# Reading a nanobody interface with an MmcQ/YjbR family protein

The target is an MmcQ/YjbR family DNA-binding protein.

Target sequence: MTDEDLISLALGLPEAAESSHFGTRDFRVRGKIFMTLRGPDFCVVKLTPDQQQMASAVMPRHVAAVPGSWGLKGWTRLFHRDAGNEEIKRLLRQAWRNVAPKSMALPED

Starting nanobody, numbered sequentially along the chain: QWQLVESGGGLVQAGGSLRLSCTASGFTFSENMMGWYRQTAGNEREWVAFIDDDGITGYADSVKGRFTISRDNAKNTVYLQMNSLKPEDTAVYYCAALDPDSAEISWGQGTPVTVSS

Modelled complex:
Amino acid sequence: MTDEDLISLALGLPEAAESSHFGTRDFRVRGKIFMTLRGPDFCVVKLTPDQQQMASAVMPRHVAAVPGSWGLKGWTRLFHRDAGNEEIKRLLRQAWRNVAPKSMALPED
Amino acid sequence: QWQLVESGGGLVQAGGSLRLSCTASGFTFSENMMGWYRQTAGNEREWVAFIDDDGITGYADSVKGRFTISRDNAKNTVYLQMNSLKPEDTAVYYCAALDPDSAEISWGQGTPVTVSS
């Protein structure tokens, strides 16, 4: 998935907005970050620890926890450029769901 | 509730130094990425520096070599040492925290800094 396609998917989610923190581009719903464009070849998404463990097991070449305490809380690197588009899309939608208000609907694709 | 309280702002001559402090409460400070922003009238807040939970730092190009961010987790405090101050550094300085659990950024109330020529 290209960086442009990733950004378009993120901004296509309900009430998603681009912002920044500490010099890094991020993507938020209602002020809560679900994705960060942190590395030149990866993004970071907010997964639950269980979702992170599952995604890392299924996609070990494309998914890895952020090192240290942030990774333990579910922050996860996605090496999206050589990964399947549907898999990255699913993980991005999960990240949005994790931080968005429970009452906010996420339409099916 | 999360609270961030800045202090140490004031009036200083160009070439002088100030040390800003930000004391945090209501969250686990040691797990947060901390940073400083600044704002001039009529403009958006501008990022200045960050320090993460592992002590890794970063700086905006305009302040590299003059400003130093540090943290004291025992005191729940982040510092900004500002040296070789310029009139262009005149702004309200805001402490910021990113909470890894809530995925939310919290802001302080700001401390004004004026650098006179």

Every structure here is a computed model, and every binding outcome is a prediction rather than a measurement.

## G35D

Putting aspartate in place of the nanobody's Gly35, in CDR1, greatly reduces predicted binding. The glycine just grazes target Phe22, and the mutant has no reliable modelled placement. There is probably little room for a side chain beside that ring, particularly a charged one.

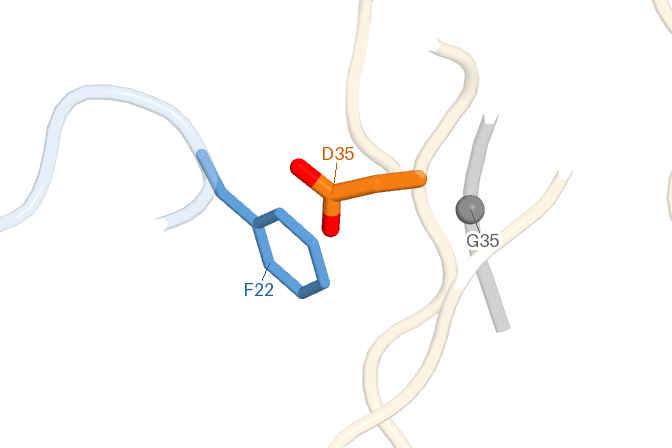
G35D beside target Phe22, with the old residue in gray, the new side chain in orange and the target in blue. These views use one predicted model apiece and draw its polar contacts as dashes; the text counts only contacts that most of the models share.

## G35H

With G35H, the modelled interaction gets much weaker. Histidine does rest against target Phe22, but binder Glu31 and Asp53 lose hydrogen bonds to target Trp70 and Ser69, respectively, and binder Trp47 leaves target Gly23. Added bulk seems to disturb the surrounding fit.

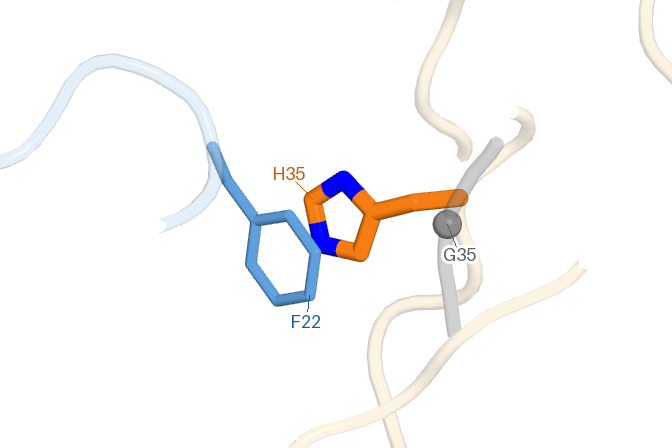
G35H next to target Phe22.

## A103F

Predicted binding is reduced by A103F, in CDR3. Alanine nestles among target Lys32, Ile33 and Trp75, with a backbone-to-backbone hydrogen bond to Ile33. Phenylalanine reaches target Trp70 but gives up that bond and the Lys32 contact. The nanobody shifts, and a new salt bridge from its Asp52 to target Arg38 apparently cannot compensate.

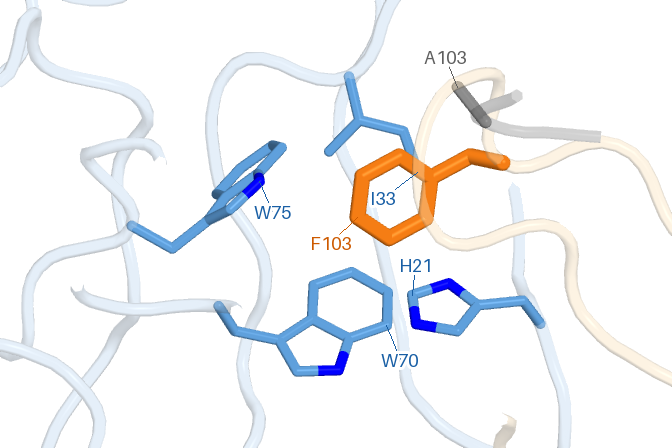
A103F among target His21, Ile33, Trp70 and Trp75, with the old binder overlaid on the new pose.

## D53V

The CDR2 change D53V improves predicted binding. Aspartate hydrogen-bonds to target Ser69 and Trp70, whereas valine has no lasting partner. The benefit may be indirect: binder Glu31 and Asn32 take over bonding to Ser69 and Trp70, and binder Ser102 gains a backbone hydrogen bond to target Lys32. This mutant becomes the parent sequence.

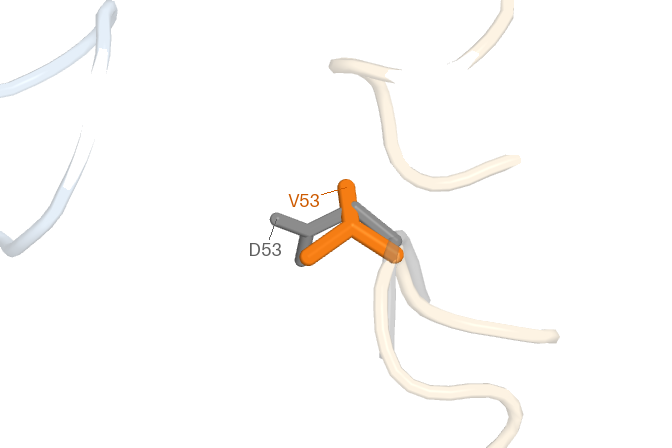
D53V, with the old binder overlaid on the new pose.

## D54L

Next door in CDR2, D54L weakens the modelled interaction. Neither aspartate nor leucine holds a steady target contact here. A salt bridge between binder Glu104 and target Lys32 disappears, though the local contacts do not explain why.

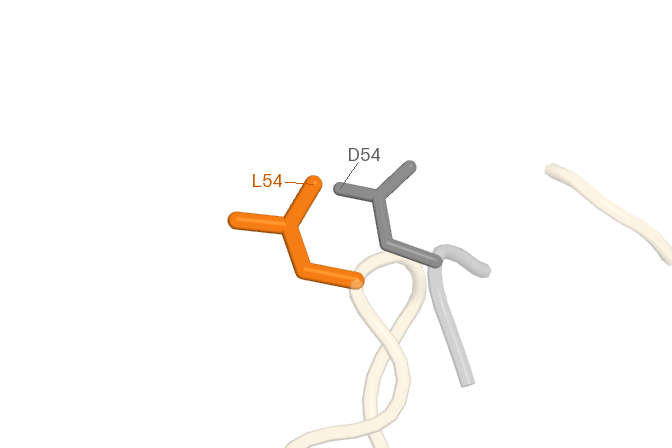
A close view of D54L.

## N32D + A96R

Pairing N32D in CDR1 with A96R in CDR3 sharply reduces predicted binding. Binder position 32 loses its hydrogen bond to target Trp70. Arginine still touches target Phe22, as alanine does, but a long, charged side chain may suit that hydrophobic spot poorly. Either change could be responsible.

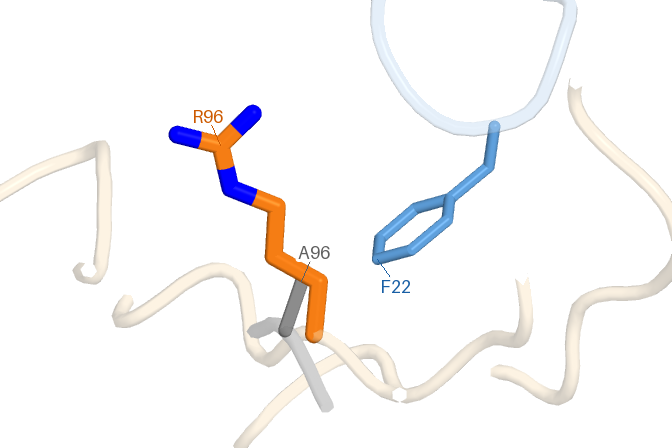
A96R beside target Phe22.

## N32Y

The modelled interaction gets far weaker with N32Y. Tyrosine drops asparagine's hydrogen bond to target Trp70 and finds no stable substitute. Bonds from binder Glu31 to target Ser69 and from binder Ser102 to target Lys32 also vanish, suggesting that the ring unsettles this parent's polar network.

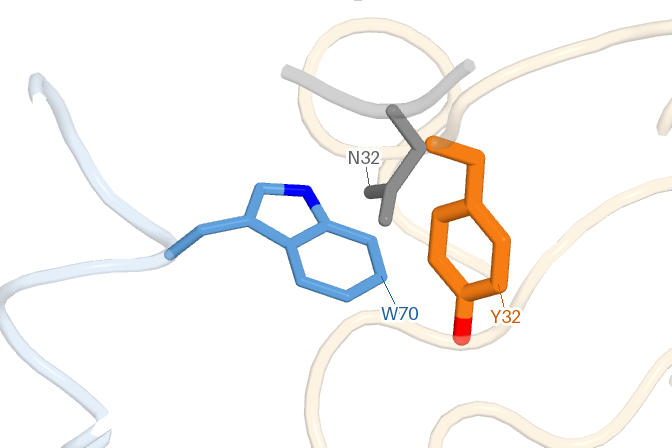
N32Y near target Trp70.

## G35R + L98F

Combining G35R with the CDR3 change L98F leaves predicted binding greatly reduced. In the parent, binder Leu98 lies against target His21, Ile33 and Trp70; the mutant cannot be placed with confidence. Arginine crowding target Phe22 would fit the other Gly35 results, but its effect is not isolated.

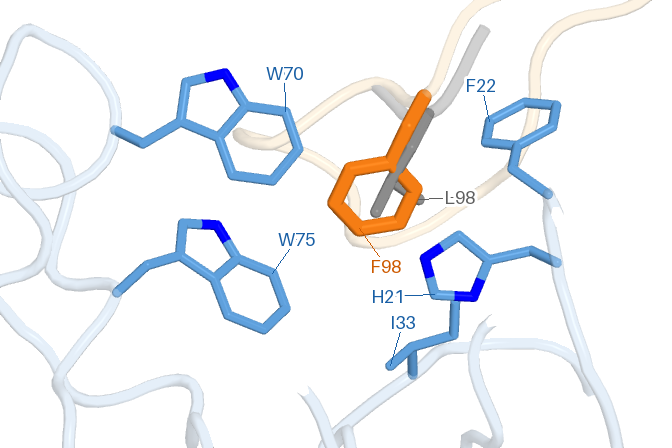
L98F among target His21, Phe22, Ile33, Trp70 and Trp75.

## L98W

L98W makes the modelled interaction weaker. Tryptophan adds a hydrogen bond to target His21 and touches target Phe22, but lacks leucine's contact with target Trp70. The nanobody moves, and its Pro100 loses a backbone hydrogen bond to target Trp75. The larger ring seems to fit only by reseating CDR3.

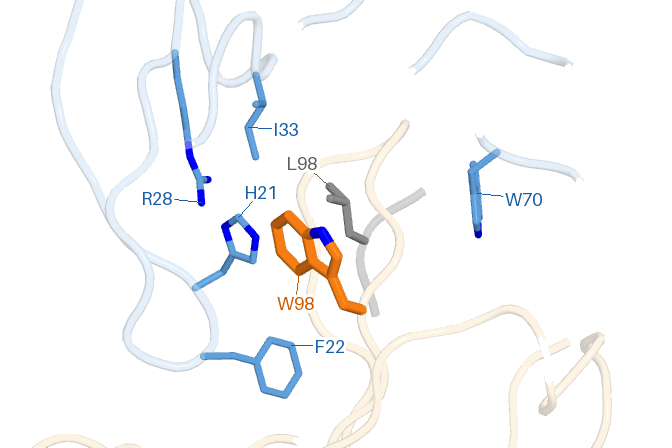
L98W with target His21, Phe22, Arg28, Ile33 and Trp70.

## I105S

Predicted binding falls steeply with I105S, in CDR3. Isoleucine leans on target His21, while the small, polar serine keeps no regular contact. The pose changes, and binder Glu31 and Asn32 lose their hydrogen bonds to the target's Ser69–Trp70 patch. Hydrophobic bulk here may help hold the whole nanobody in position.

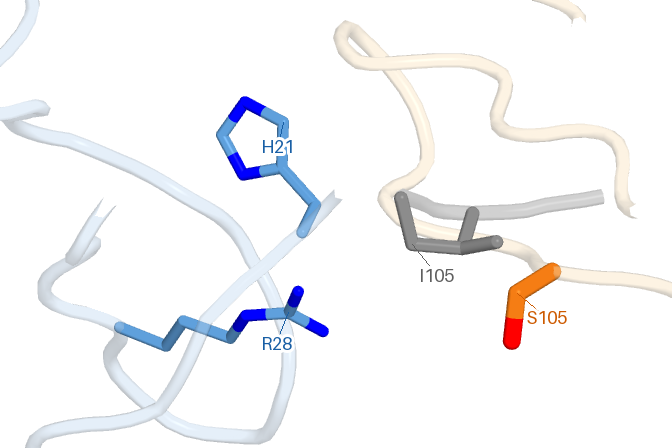
I105S near target His21 and Arg28.

## E31D

E31D, in CDR1, leaves predicted binding essentially unchanged. Both acidic residues hydrogen-bond to target Ser69 and, through the backbone, to target Trp70, so the shorter side chain appears sufficient in this setting. The parent sequence keeps glutamate.

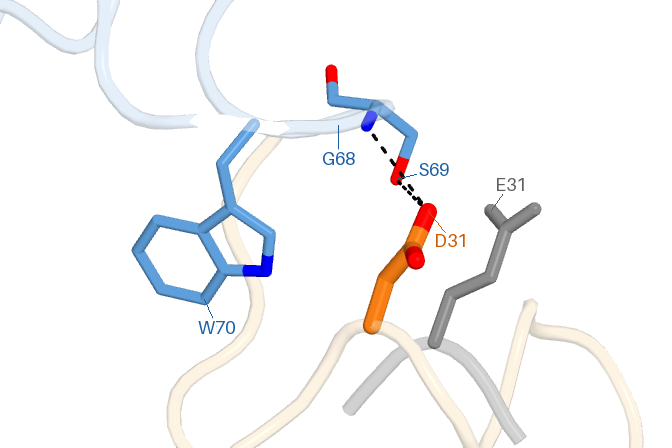
E31D alongside target Gly68, Ser69 and Trp70.

## S102T

The CDR3 change S102T weakens the modelled interaction considerably. Serine's backbone hydrogen bond to target Lys32 gives way to a glancing contact. Binder Ala103 also leaves Lys32, and binder Asn32 loses its bond to target Trp70. In this parent, threonine's extra methyl group may alter how the loop sits.

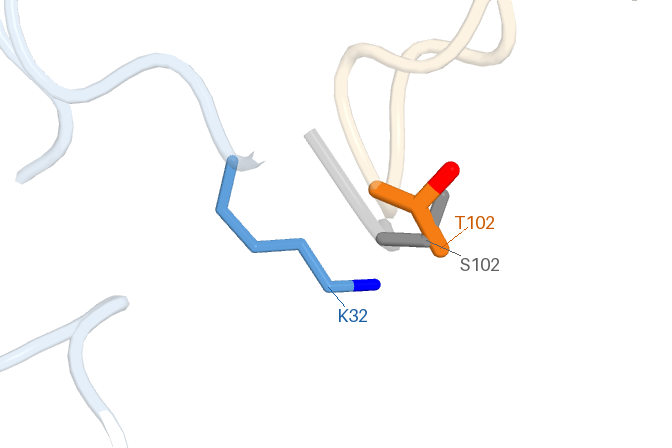
S102T beside target Lys32.

## V53D + D54L

Together, V53D and D54L strengthen the modelled interaction. Neither position has a steady target contact in the parent. Now the restored Asp53 hydrogen-bonds to both the backbone and side chain of target Ser69, while binder Leu54 covers target Pro67 and Gly68. Binder Glu31 also regains a salt bridge with target Lys73.

Since D54L reduces predicted binding beside Val53, aspartate plausibly anchors CDR2 where leucine can reach that nonpolar patch. Both changes enter the parent sequence.

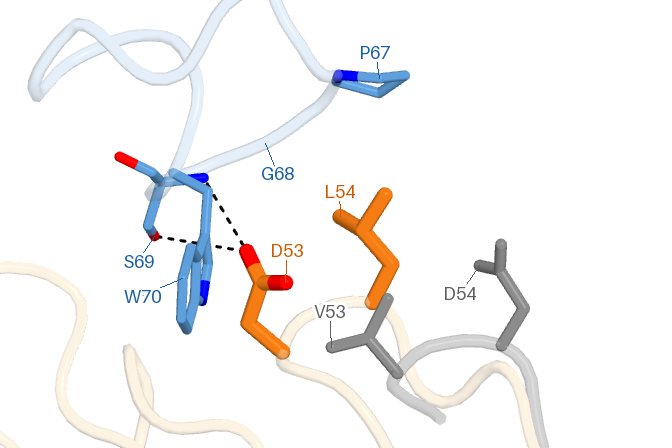
V53D + D54L with target Pro67, Gly68, Ser69 and Trp70.

## A103M

With A103M, predicted binding is greatly reduced. Methionine keeps alanine's contact with target Trp75 and extends to target Lys46 and Val99, but loses the backbone pairing with target Ile33. As with phenylalanine, a larger side chain seems to hold CDR3 away from the target strand.

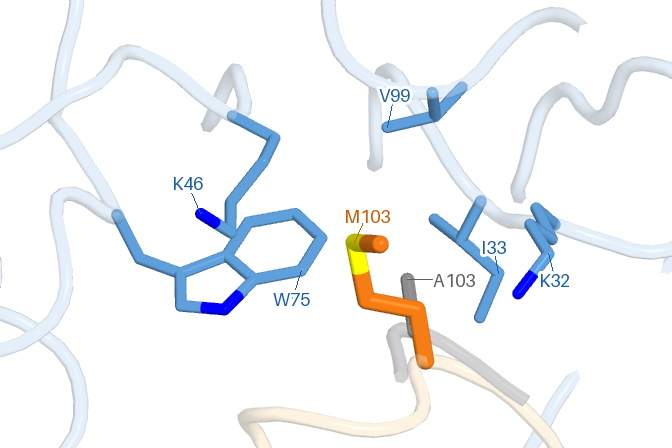
A103M among target Lys32, Ile33, Lys46, Trp75 and Val99.

## L98H + P100I

The CDR3 double mutant L98H + P100I has a much weaker modelled interaction. The contacts offer little explanation: both positions keep their partners, histidine adds a hydrogen bond to target His21, and isoleucine reaches target Ser69, although binder Asp101 stops resting against target Lys73. Burying a polar ring or losing proline's rigidity could each be costly.

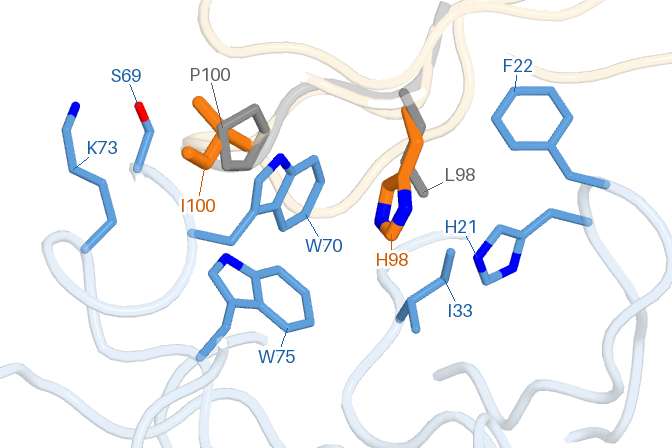
L98H + P100I with target residues including His21, Ile33, Ser69, Trp70 and Lys73.

## E104H

E104H, in CDR3, reduces predicted binding. Glutamate lies along target Lys32, whereas histidine only brushes target Gly31, and binder Ser102 loses its backbone bond to Lys32. A negative charge is probably the better neighbor for that lysine.

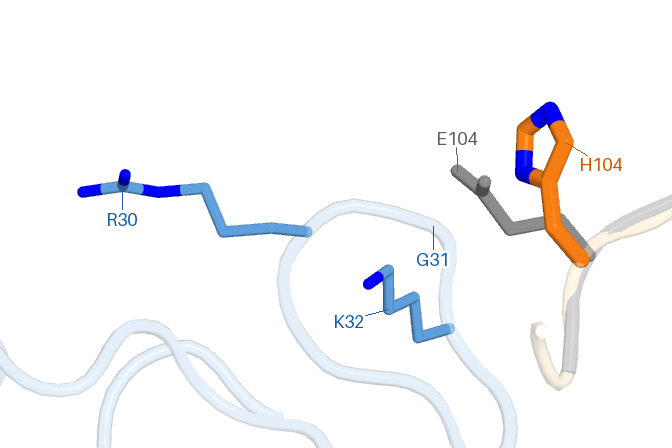
E104H near target Arg30, Gly31 and Lys32.

## P100L

The modelled interaction gets weaker with P100L. Leucine preserves proline's contacts with target Trp70, Lys73 and Trp75 and adds target Ser69. However, Lys73 loses its salt bridge with binder Glu31 and its close packing with binder Asp101. Proline's compact ring may keep this region organized.

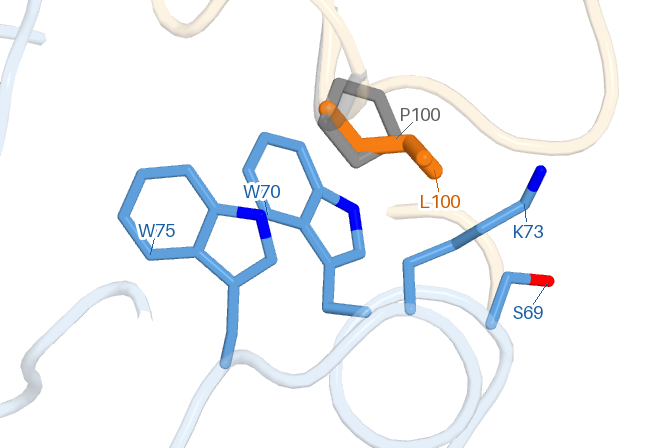
P100L among target Ser69, Trp70, Lys73 and Trp75.

## N32L

Predicted binding is improved by N32L. In this parent, asparagine only skims target Trp70, so there is no hydrogen bond to sacrifice, unlike in the earlier position 32 mutants. Leucine makes no persistent target contact, but binder Asp53 now settles against Trp70, suggesting an indirect benefit. The change joins the parent sequence.

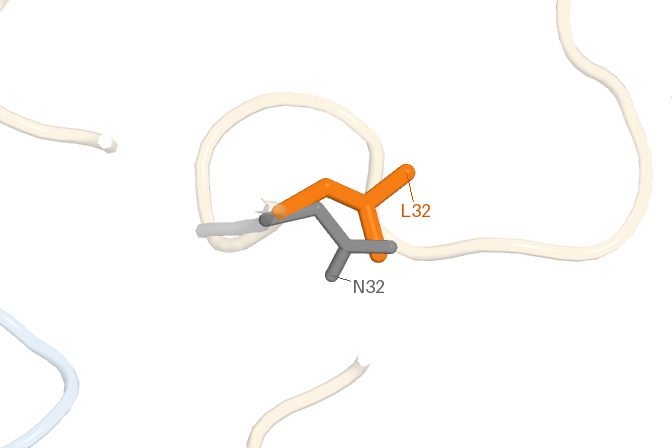
A close view of N32L.

## M34I + S102T

Combining M34I in CDR1 with S102T leaves predicted binding about the same. Isoleucine, like methionine, scarcely meets target Phe22, and this time threonine retains the backbone bond to target Lys32. That tolerance could come from M34I or from the altered parent. Neither change is carried forward.

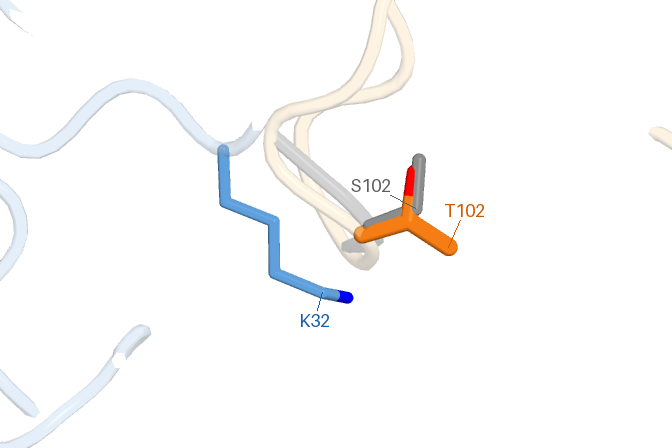
S102T next to target Lys32.

## The final design: N32L + D54L

The best design differs from the start by N32L + D54L, with position 53 back at aspartate. Its predicted binding is much improved over the start, and its interface is modelled with confidence.

Final sequence: QWQLVESGGGLVQAGGSLRLSCTASGFTFSELMMGWYRQTAGNEREWVAFIDDLGITGYADSVKGRFTISRDNAKNTVYLQMNSLKPEDTAVYYCAALDPDSAEISWGQGTPVTVSS

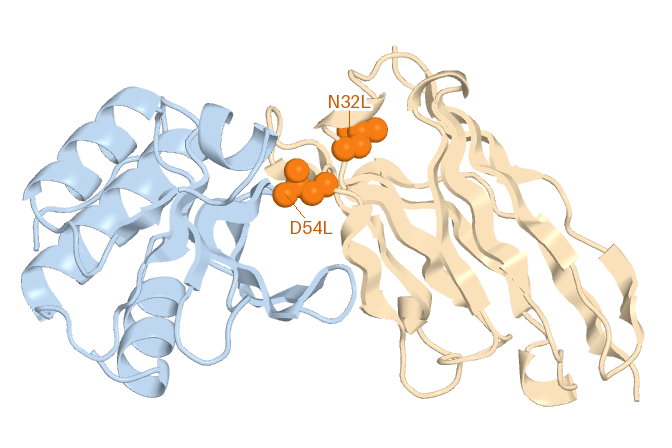
The final complex, with the target in pale blue, the nanobody in pale orange and side chains that differ from the start as orange spheres.

## What this target wants from a binder

The predictions favor a hydrophobic cradle for target Phe22, built from binder Met33, Tyr37, Trp47, Phe50 and Ala96, with glycine leaving room at position 35.

In CDR3, they favor aliphatic side chains at Leu98 and Ile105 against target His21, and Pro100 against target Trp70 and Lys73. Small residues at binder positions 102 and 103 suit backbone bonding to the target's Lys32–Ile33 strand. Acidic residues meet the target's lysines: binder Glu31 and Asp101 pair with Lys73, and binder Glu104 with Lys32.

In CDR2, the preferred pair is Asp53, bonded to target Ser69, and Leu54, over target Pro67 and Gly68. With that pair present, leucine is also favored at binder position 32.

The models argue against adding bulk or charge near target Phe22, enlarging binder Leu98 or Ala103, replacing Pro100 or Glu104, and making position 105 small and polar. Extra contacts do not pay off in these predictions when they cost CDR3 its backbone hydrogen bonds.